Client: The target is a bacterial corrinoid adenosyltransferase: MGIYTKKGDSGTTGTLASKDRIRKDSVKIRAIGAVDELNSYLGVTASYSENSQTKEFISSLQRDLFLLNSILAGNKARFGTEKAKRLEKKIDELDKILLKLSNFILASGTKFSVHLQYCRSLSRRAERQVVALSQREKVSTGILKYLNRISDLLFTLARESNFRAGVTEEIWK

The starting minibinder is: QPLMDQGRFPIYLISDNLSEEDRAYVRYYAKEYGYTDYKKGDYFLMYRGRAYIFKTLSEAMDYIRRNQ

Consultant: The structures here are computed, so every effect on binding is a prediction and not a measurement.

Client: The binder's loop residue R8 forms salt bridges with target D95 and D152, packs on D152 and F155, and makes backbone hydrogen bonds with N103 and R124. Is R8->Y expected to increase affinity?

Consultant: No, a decrease is expected. Y8 packs on target I105, A107 and F155 and hydrogen-bonds to the backbone of the first two. A neutral ring cannot keep the salt bridges, and binder G7 and F9 lose hydrogen bonds too, which probably outweighs the gains in this setting.

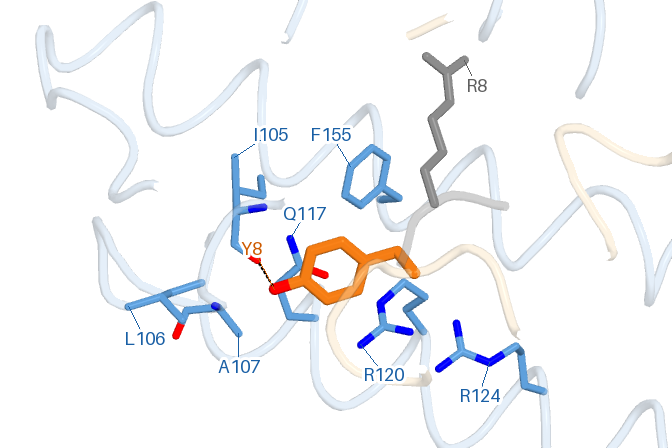
R8->Y near target I105, A107 and F155, with the old side chain gray, the new one orange and target residues blue. Dashes in these pictures mark polar contacts in a single prediction; the text follows the consensus of the predictions, so the two can differ.

Client: Binder P2 has no steady target contact. What does P2->A together with R8->Y do to affinity?

Consultant: It reduces predicted affinity sharply. A2 only grazes target R124, while Y8 again leaves the aspartates for the stretch from I105 to A107. Binder D5 loses its backbone hydrogen bond to target R120. This fares worse than R8->Y alone, so the proline may help shape the binder's end.

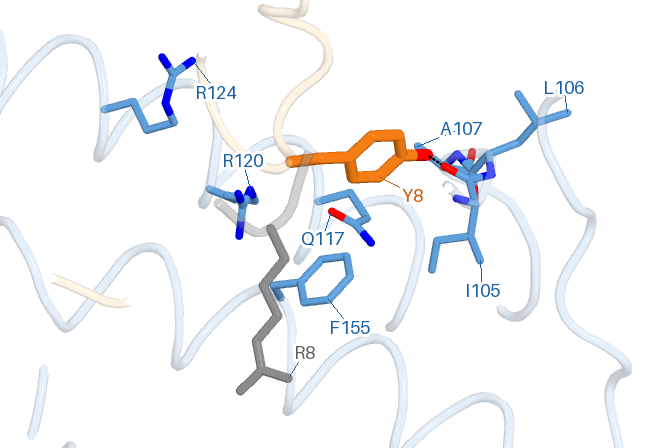
R8->Y with target I105, L106, A107, Q117 and F155.

Client: Binder L3 brushes target F104, and Y25, in the first helix, hydrogen-bonds to target E127 and packs on E127 and R128. Would L3->T with Y25->E disrupt binding?

Consultant: Yes, predicted binding is badly disrupted, and the mutant has no reliable placement on the target. Swapping an aromatic ring for a negative charge beside target E127 is a plausible cause, though L3->T may contribute.

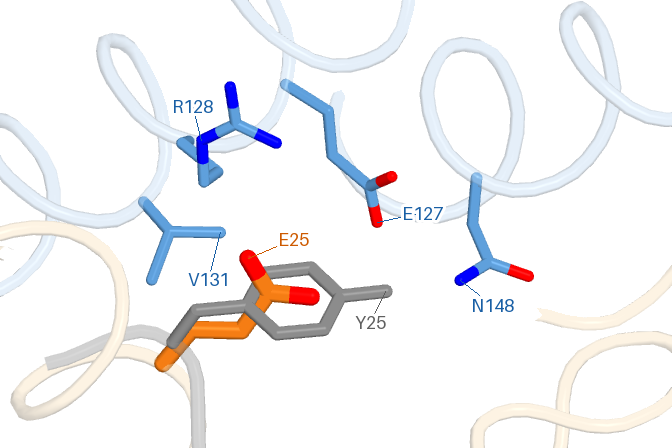
Y25->E laid onto the parent's pose, with target E127, R128, V131 and N148.

Client: The binder's loop residue R48 makes a salt bridge with target D95. What happens with R48->W?

Consultant: Binding probably deteriorates a great deal, and no convincing complex emerges. Tryptophan is bulky and uncharged, so this acidic spot seems to prefer a flexible, positive side chain.

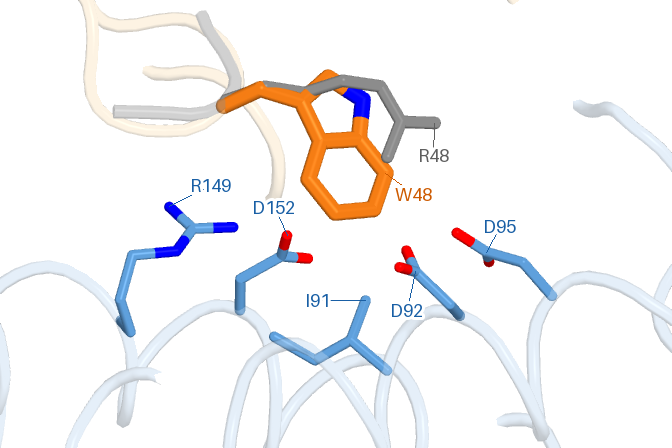
R48->W laid onto the parent's pose, with target D92, D95, R149 and D152.

Client: Binder I11 lightly touches target N103 and F104, and E21 packs on target Q129. Should I worry that I11->S with E21->S might wreck binding?

Consultant: Yes, binding is predicted to worsen greatly. S11 has no steady contact, S21 just reaches target R128, and binder R8 and F9 lose hydrogen bonds to target N103. Smaller side chains may cost both helix packing and support for the strand at position 11, but their effects cannot be separated.

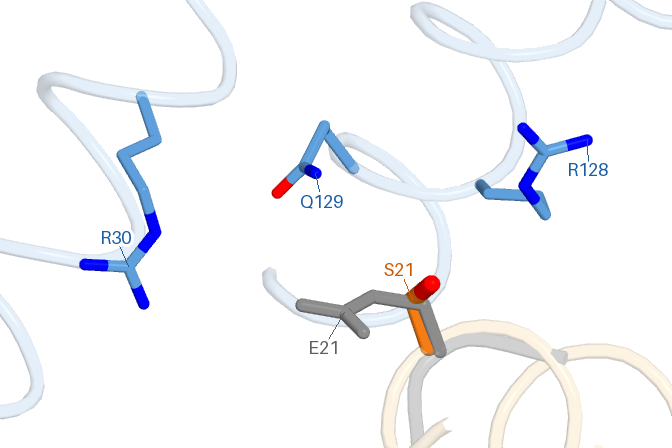
E21->S with target R30, R128 and Q129.

Client: Back at binder R8, with its salt bridges to target D95 and D152, is R8->L expected to raise affinity?

Consultant: No, a large decrease is expected. L8 keeps the packing on target F155 and a backbone hydrogen bond to R124, but the salt bridges go, as do hydrogen bonds from binder G7 and F9. Hydrophobic contact alone seems a poor substitute in this polar area.

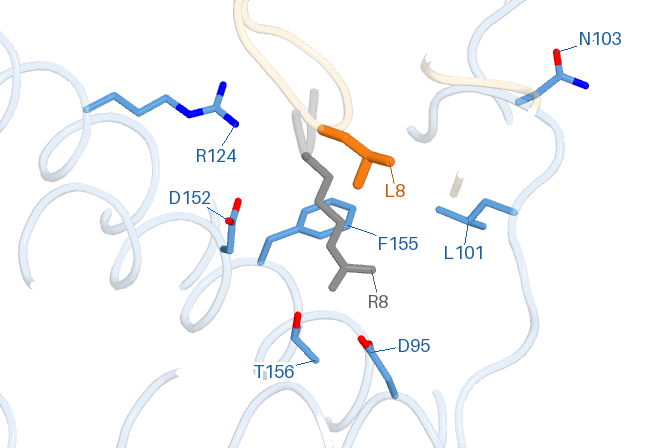
R8->L with target D95, R124, D152 and F155.

Client: In the binder's second strand, P10 packs on target R124, next to I11 and its light contact with N103 and F104. What do P10->G and I11->R do to affinity?

Consultant: They reduce it in the prediction. G10 hardly reaches target R124, and R11 finds no steady partner. Glycine removes a packing surface and adds flexibility, which could explain the drop, although the arginine may share the blame.

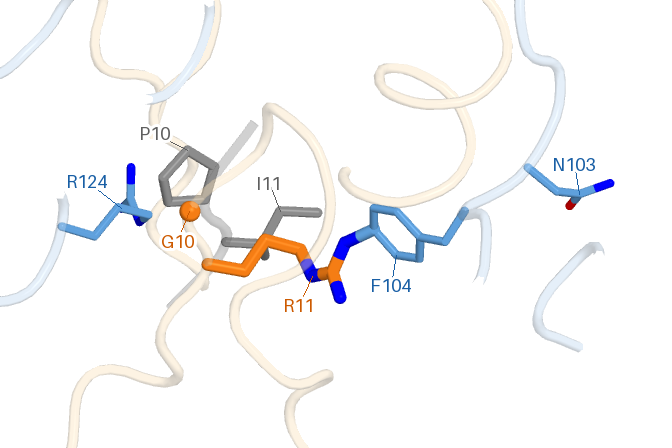
P10->G and I11->R with target N103, F104 and R124.

Client: Would P10->H, at that same contact with target R124, disrupt binding?

Consultant: No, it enhances predicted binding, and this mutant becomes the parent. H10 still packs on target R124, binder D5 trades its backbone hydrogen bond to R120 for a salt bridge, and binder F9 packs on F104. Binder R8 loses its hydrogen bonds to target N103 and sits near the like-charged R149. A flat ring may suit the arginine and let the neighboring residues resettle.

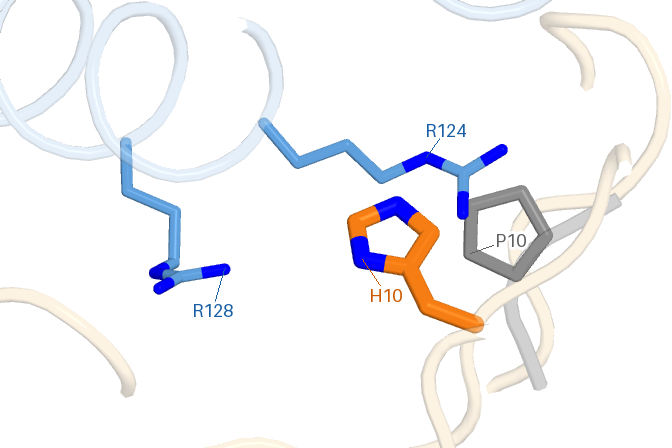
P10->H with target R124 and R128.

Client: Binder Q6 skims several target residues, including R120 and R124, while R8 still bridges to D95 and D152. What happens with Q6->R and R8->Y?

Consultant: Binding probably improves, and both mutations are carried forward. R6 makes a backbone hydrogen bond to target R120. Y8 now packs on target D152, F155 and R159 and hydrogen-bonds to T156 and R159, and position 8 no longer puts a positive charge by R149. Tyrosine sat elsewhere in the earlier mutants, so its value seems to depend on its neighbors, whether H10, R6 or both.

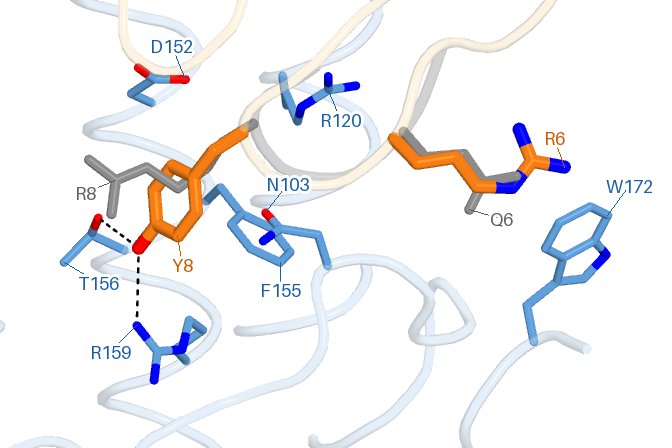
R8->Y and Q6->R with target R120, D152, F155, T156 and R159.

Client: Binder D5 forms salt bridges with target R120 and R124, and Y12 grazes R128. Are D5->P and Y12->H cause for concern?

Consultant: Yes, predicted binding is much worse, and the binder shifts position. P5 packs on target F104, H12 brushes R124, and binder Y8 abandons T156 and R159 for R120 and R124. Losing the acid that held two arginines is a likely reason, though it is not tested alone.

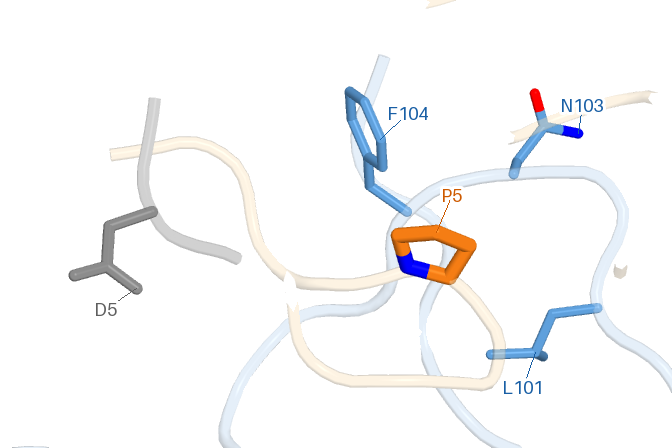
D5->P with target L101, N103 and F104, the old binder laid onto the new pose.

Client: Binder Y25 hydrogen-bonds to target E127 and packs on E127, R128 and V131, while M46 lightly touches N148. Is Y25->Q with M46->T expected to increase affinity?

Consultant: No, a decrease is expected. Q25 keeps only the packing on target R128, and T46 has no steady contact. Glutamine probably covers less of this helical surface than the ring does, but the two mutations are confounded.

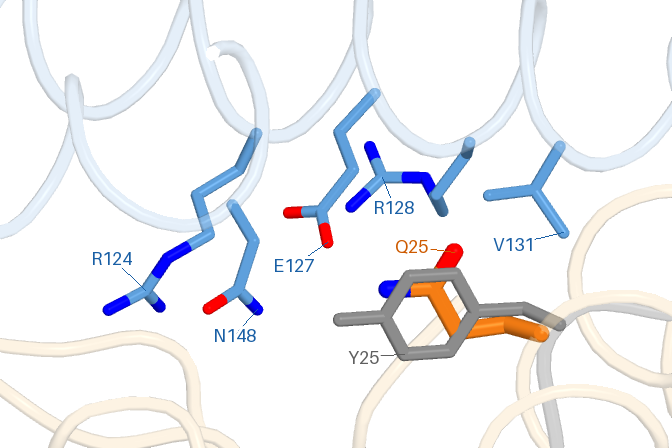
Y25->Q with target E127, R128 and V131.

Client: Neither I11 nor L57, in the binder's second helix, has a steady target contact in the parent. What do I11->L and L57->E do to affinity?

Consultant: They raise predicted affinity, so this is the new parent. Neither new residue has a steady contact either, although binder A24 now packs on target Q135. The contacts do not really explain the gain, and it cannot be assigned to one mutation.

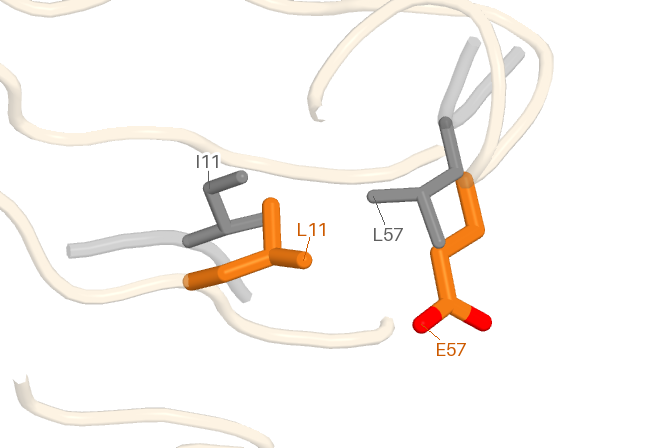
I11->L and L57->E, with no target residue close enough to draw.

Client: Binder Y28 packs on target V131 and L144, and the loop residue G49 just reaches N148, R149 and D152. Would Y28->S with G49->A disrupt binding?

Consultant: Yes, severely, by the prediction. S28 only skims target V131 and Q135, while A49 packs on R149. Serine probably leaves the hydrophobic patch uncovered, and the loop may also miss its glycine.

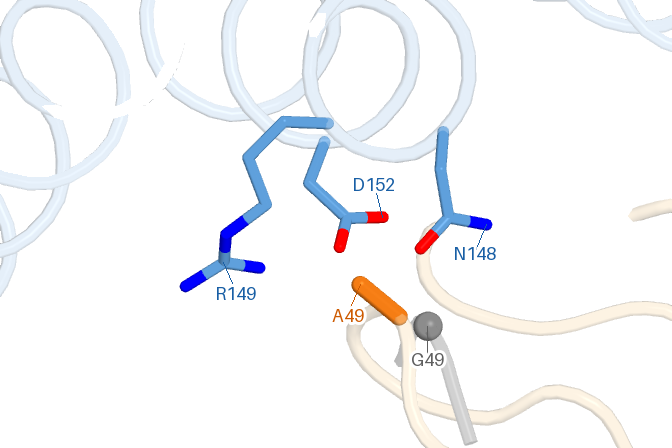
G49->A with target N148, R149 and D152.

Client: What happens with G49->E alone, at that light contact with target N148, R149 and D152?

Consultant: Binding probably deteriorates. E49 packs on target R149 and E88, putting two negative charges close together. Binder Y25 loses its hydrogen bond to E127 and its packing on V131, and A24 leaves Q135. Repulsion may contribute, or there may simply be little room for a side chain.

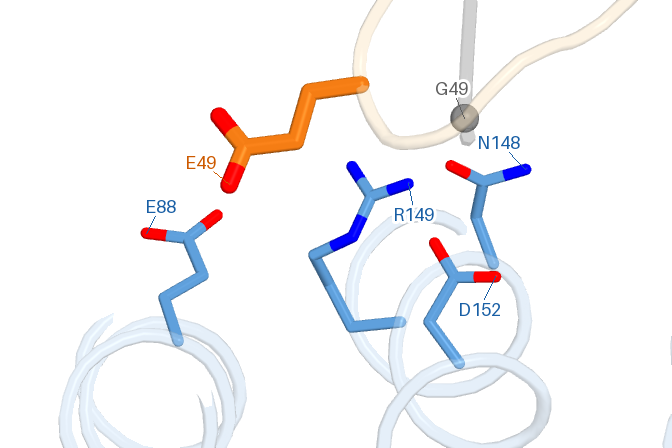
G49->E with target E88, N148, R149 and D152.

Client: Binder D5 pairs with target R120 and R124, and Y29 hydrogen-bonds to E127. Should I worry about D5->N with Y29->G?

Consultant: Yes, binding is predicted to be far worse, with no trustworthy pose. Asparagine lacks the charge for salt bridges, while glycine removes the tyrosine's hydrogen bond and tends to weaken helices. Either could be responsible.

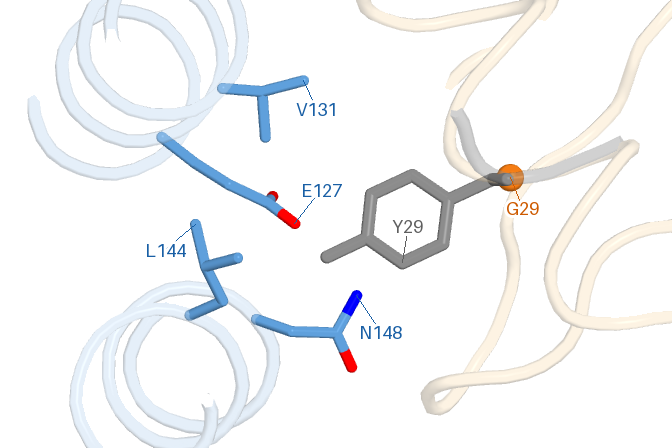
Y29->G laid onto the parent's pose, with target E127, V131, L144 and N148.

Client: Binder R27 grazes target Q135. Is R27->E expected to increase affinity alongside Y29->I, at the hydrogen bond to target E127?

Consultant: No, a large decrease is expected, and the binder again has no dependable placement. Isoleucine cannot offer E127 a side-chain hydrogen bond. Both mutants lacking Y29 fare poorly, which suggests that it matters, but each carries another mutation.

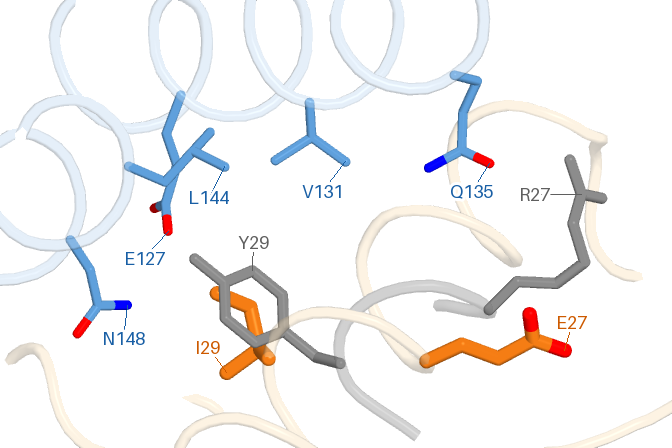
Y29->I and R27->E with target E127, V131, Q135 and L144.

Client: In the binder's first helix, A24 packs on target Q135. What does A24->P do to affinity?

Consultant: It leaves predicted affinity about the same, so the parent stays. P24 packs on target A132 and Q135. Binder H10 gains hydrogen bonds to target R120 and R124, and G7 switches from R124 to R120, while F9 loses its bond to R124 and Y25 its bond to E127. The gains and losses appear to cancel.

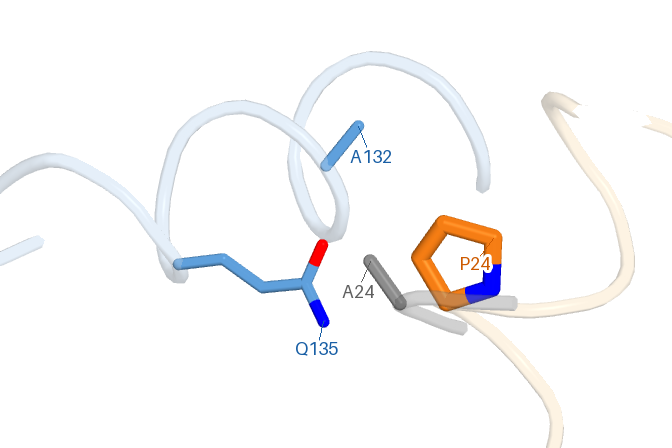
A24->P with target A132 and Q135.

Client: Binder R6 now only brushes target R120 and R124, and Y8 engages D152, F155, T156 and R159. Would R6->Y with Y8->R disrupt binding?

Consultant: Yes, predicted binding is badly disrupted. R8 regains its salt bridges with target D95 and D152, and Y6 packs on F104 through L106 and bonds to the backbone there. However, Y8's hydrogen bonds are gone, binder D5 loses target R120, and G7 and F9 lose R124. The new contacts may pull the loop out of a better arrangement.

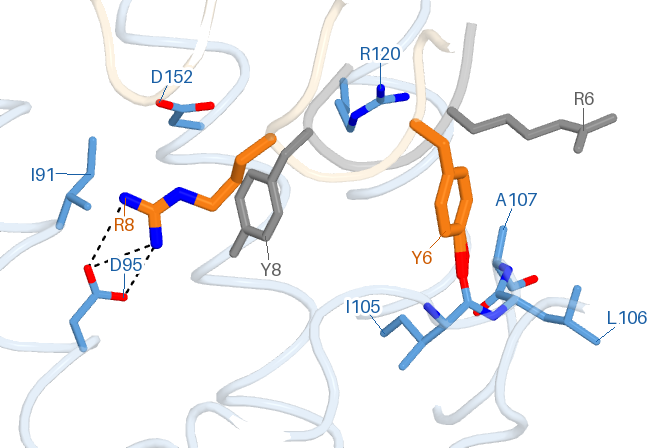
Y8->R and R6->Y with target D95, I105, L106, A107 and D152.

Client: Which design is best overall?

Consultant: The one carrying Q6->R, R8->Y, P10->H, I11->L and L57->E. It is predicted to bind far better than the start, with a confidently modeled interface: QPLMDRGYFHLYLISDNLSEEDRAYVRYYAKEYGYTDYKKGDYFLMYRGRAYIFKTESEAMDYIRRNQ

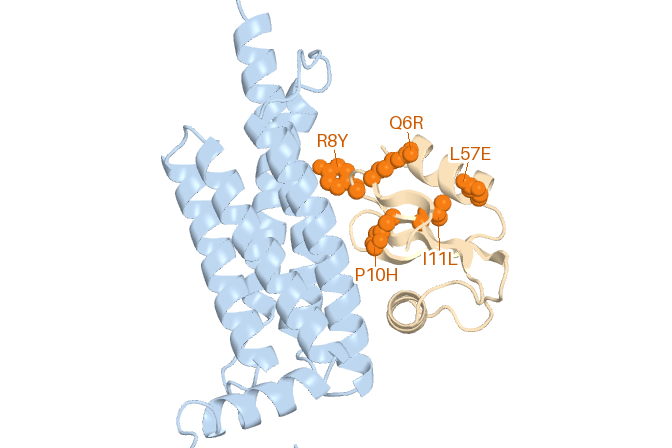
The final complex, with the target pale blue, the binder pale orange and the changed side chains as orange spheres.

Client: So what does this target want from a binder?

Consultant: The predictions favor acids facing its arginines: binder D5 against R120 and R124, E21 against R30 and D22 against R128. Target R124 also takes backbone hydrogen bonds from binder G7 and F9 and packing from histidine at position 10. Target D95 calls for a positive partner, supplied by binder R48.

They also favor tyrosines along the binder's first helix, with Y25 and Y29 hydrogen-bonding to target E127, and Y25 and Y28 covering V131 and, for Y28, L144. Much of that evidence comes from paired mutations. At binder position 8, tyrosine is favored in the company of R6 and H10, where it reaches target F155, T156 and R159, but not in the starting design.

The predictions argue against removing the charge at binder position 5 or 48, replacing those helix tyrosines with smaller residues, putting an acid next to target E88 or E127, and adding a side chain at binder G49.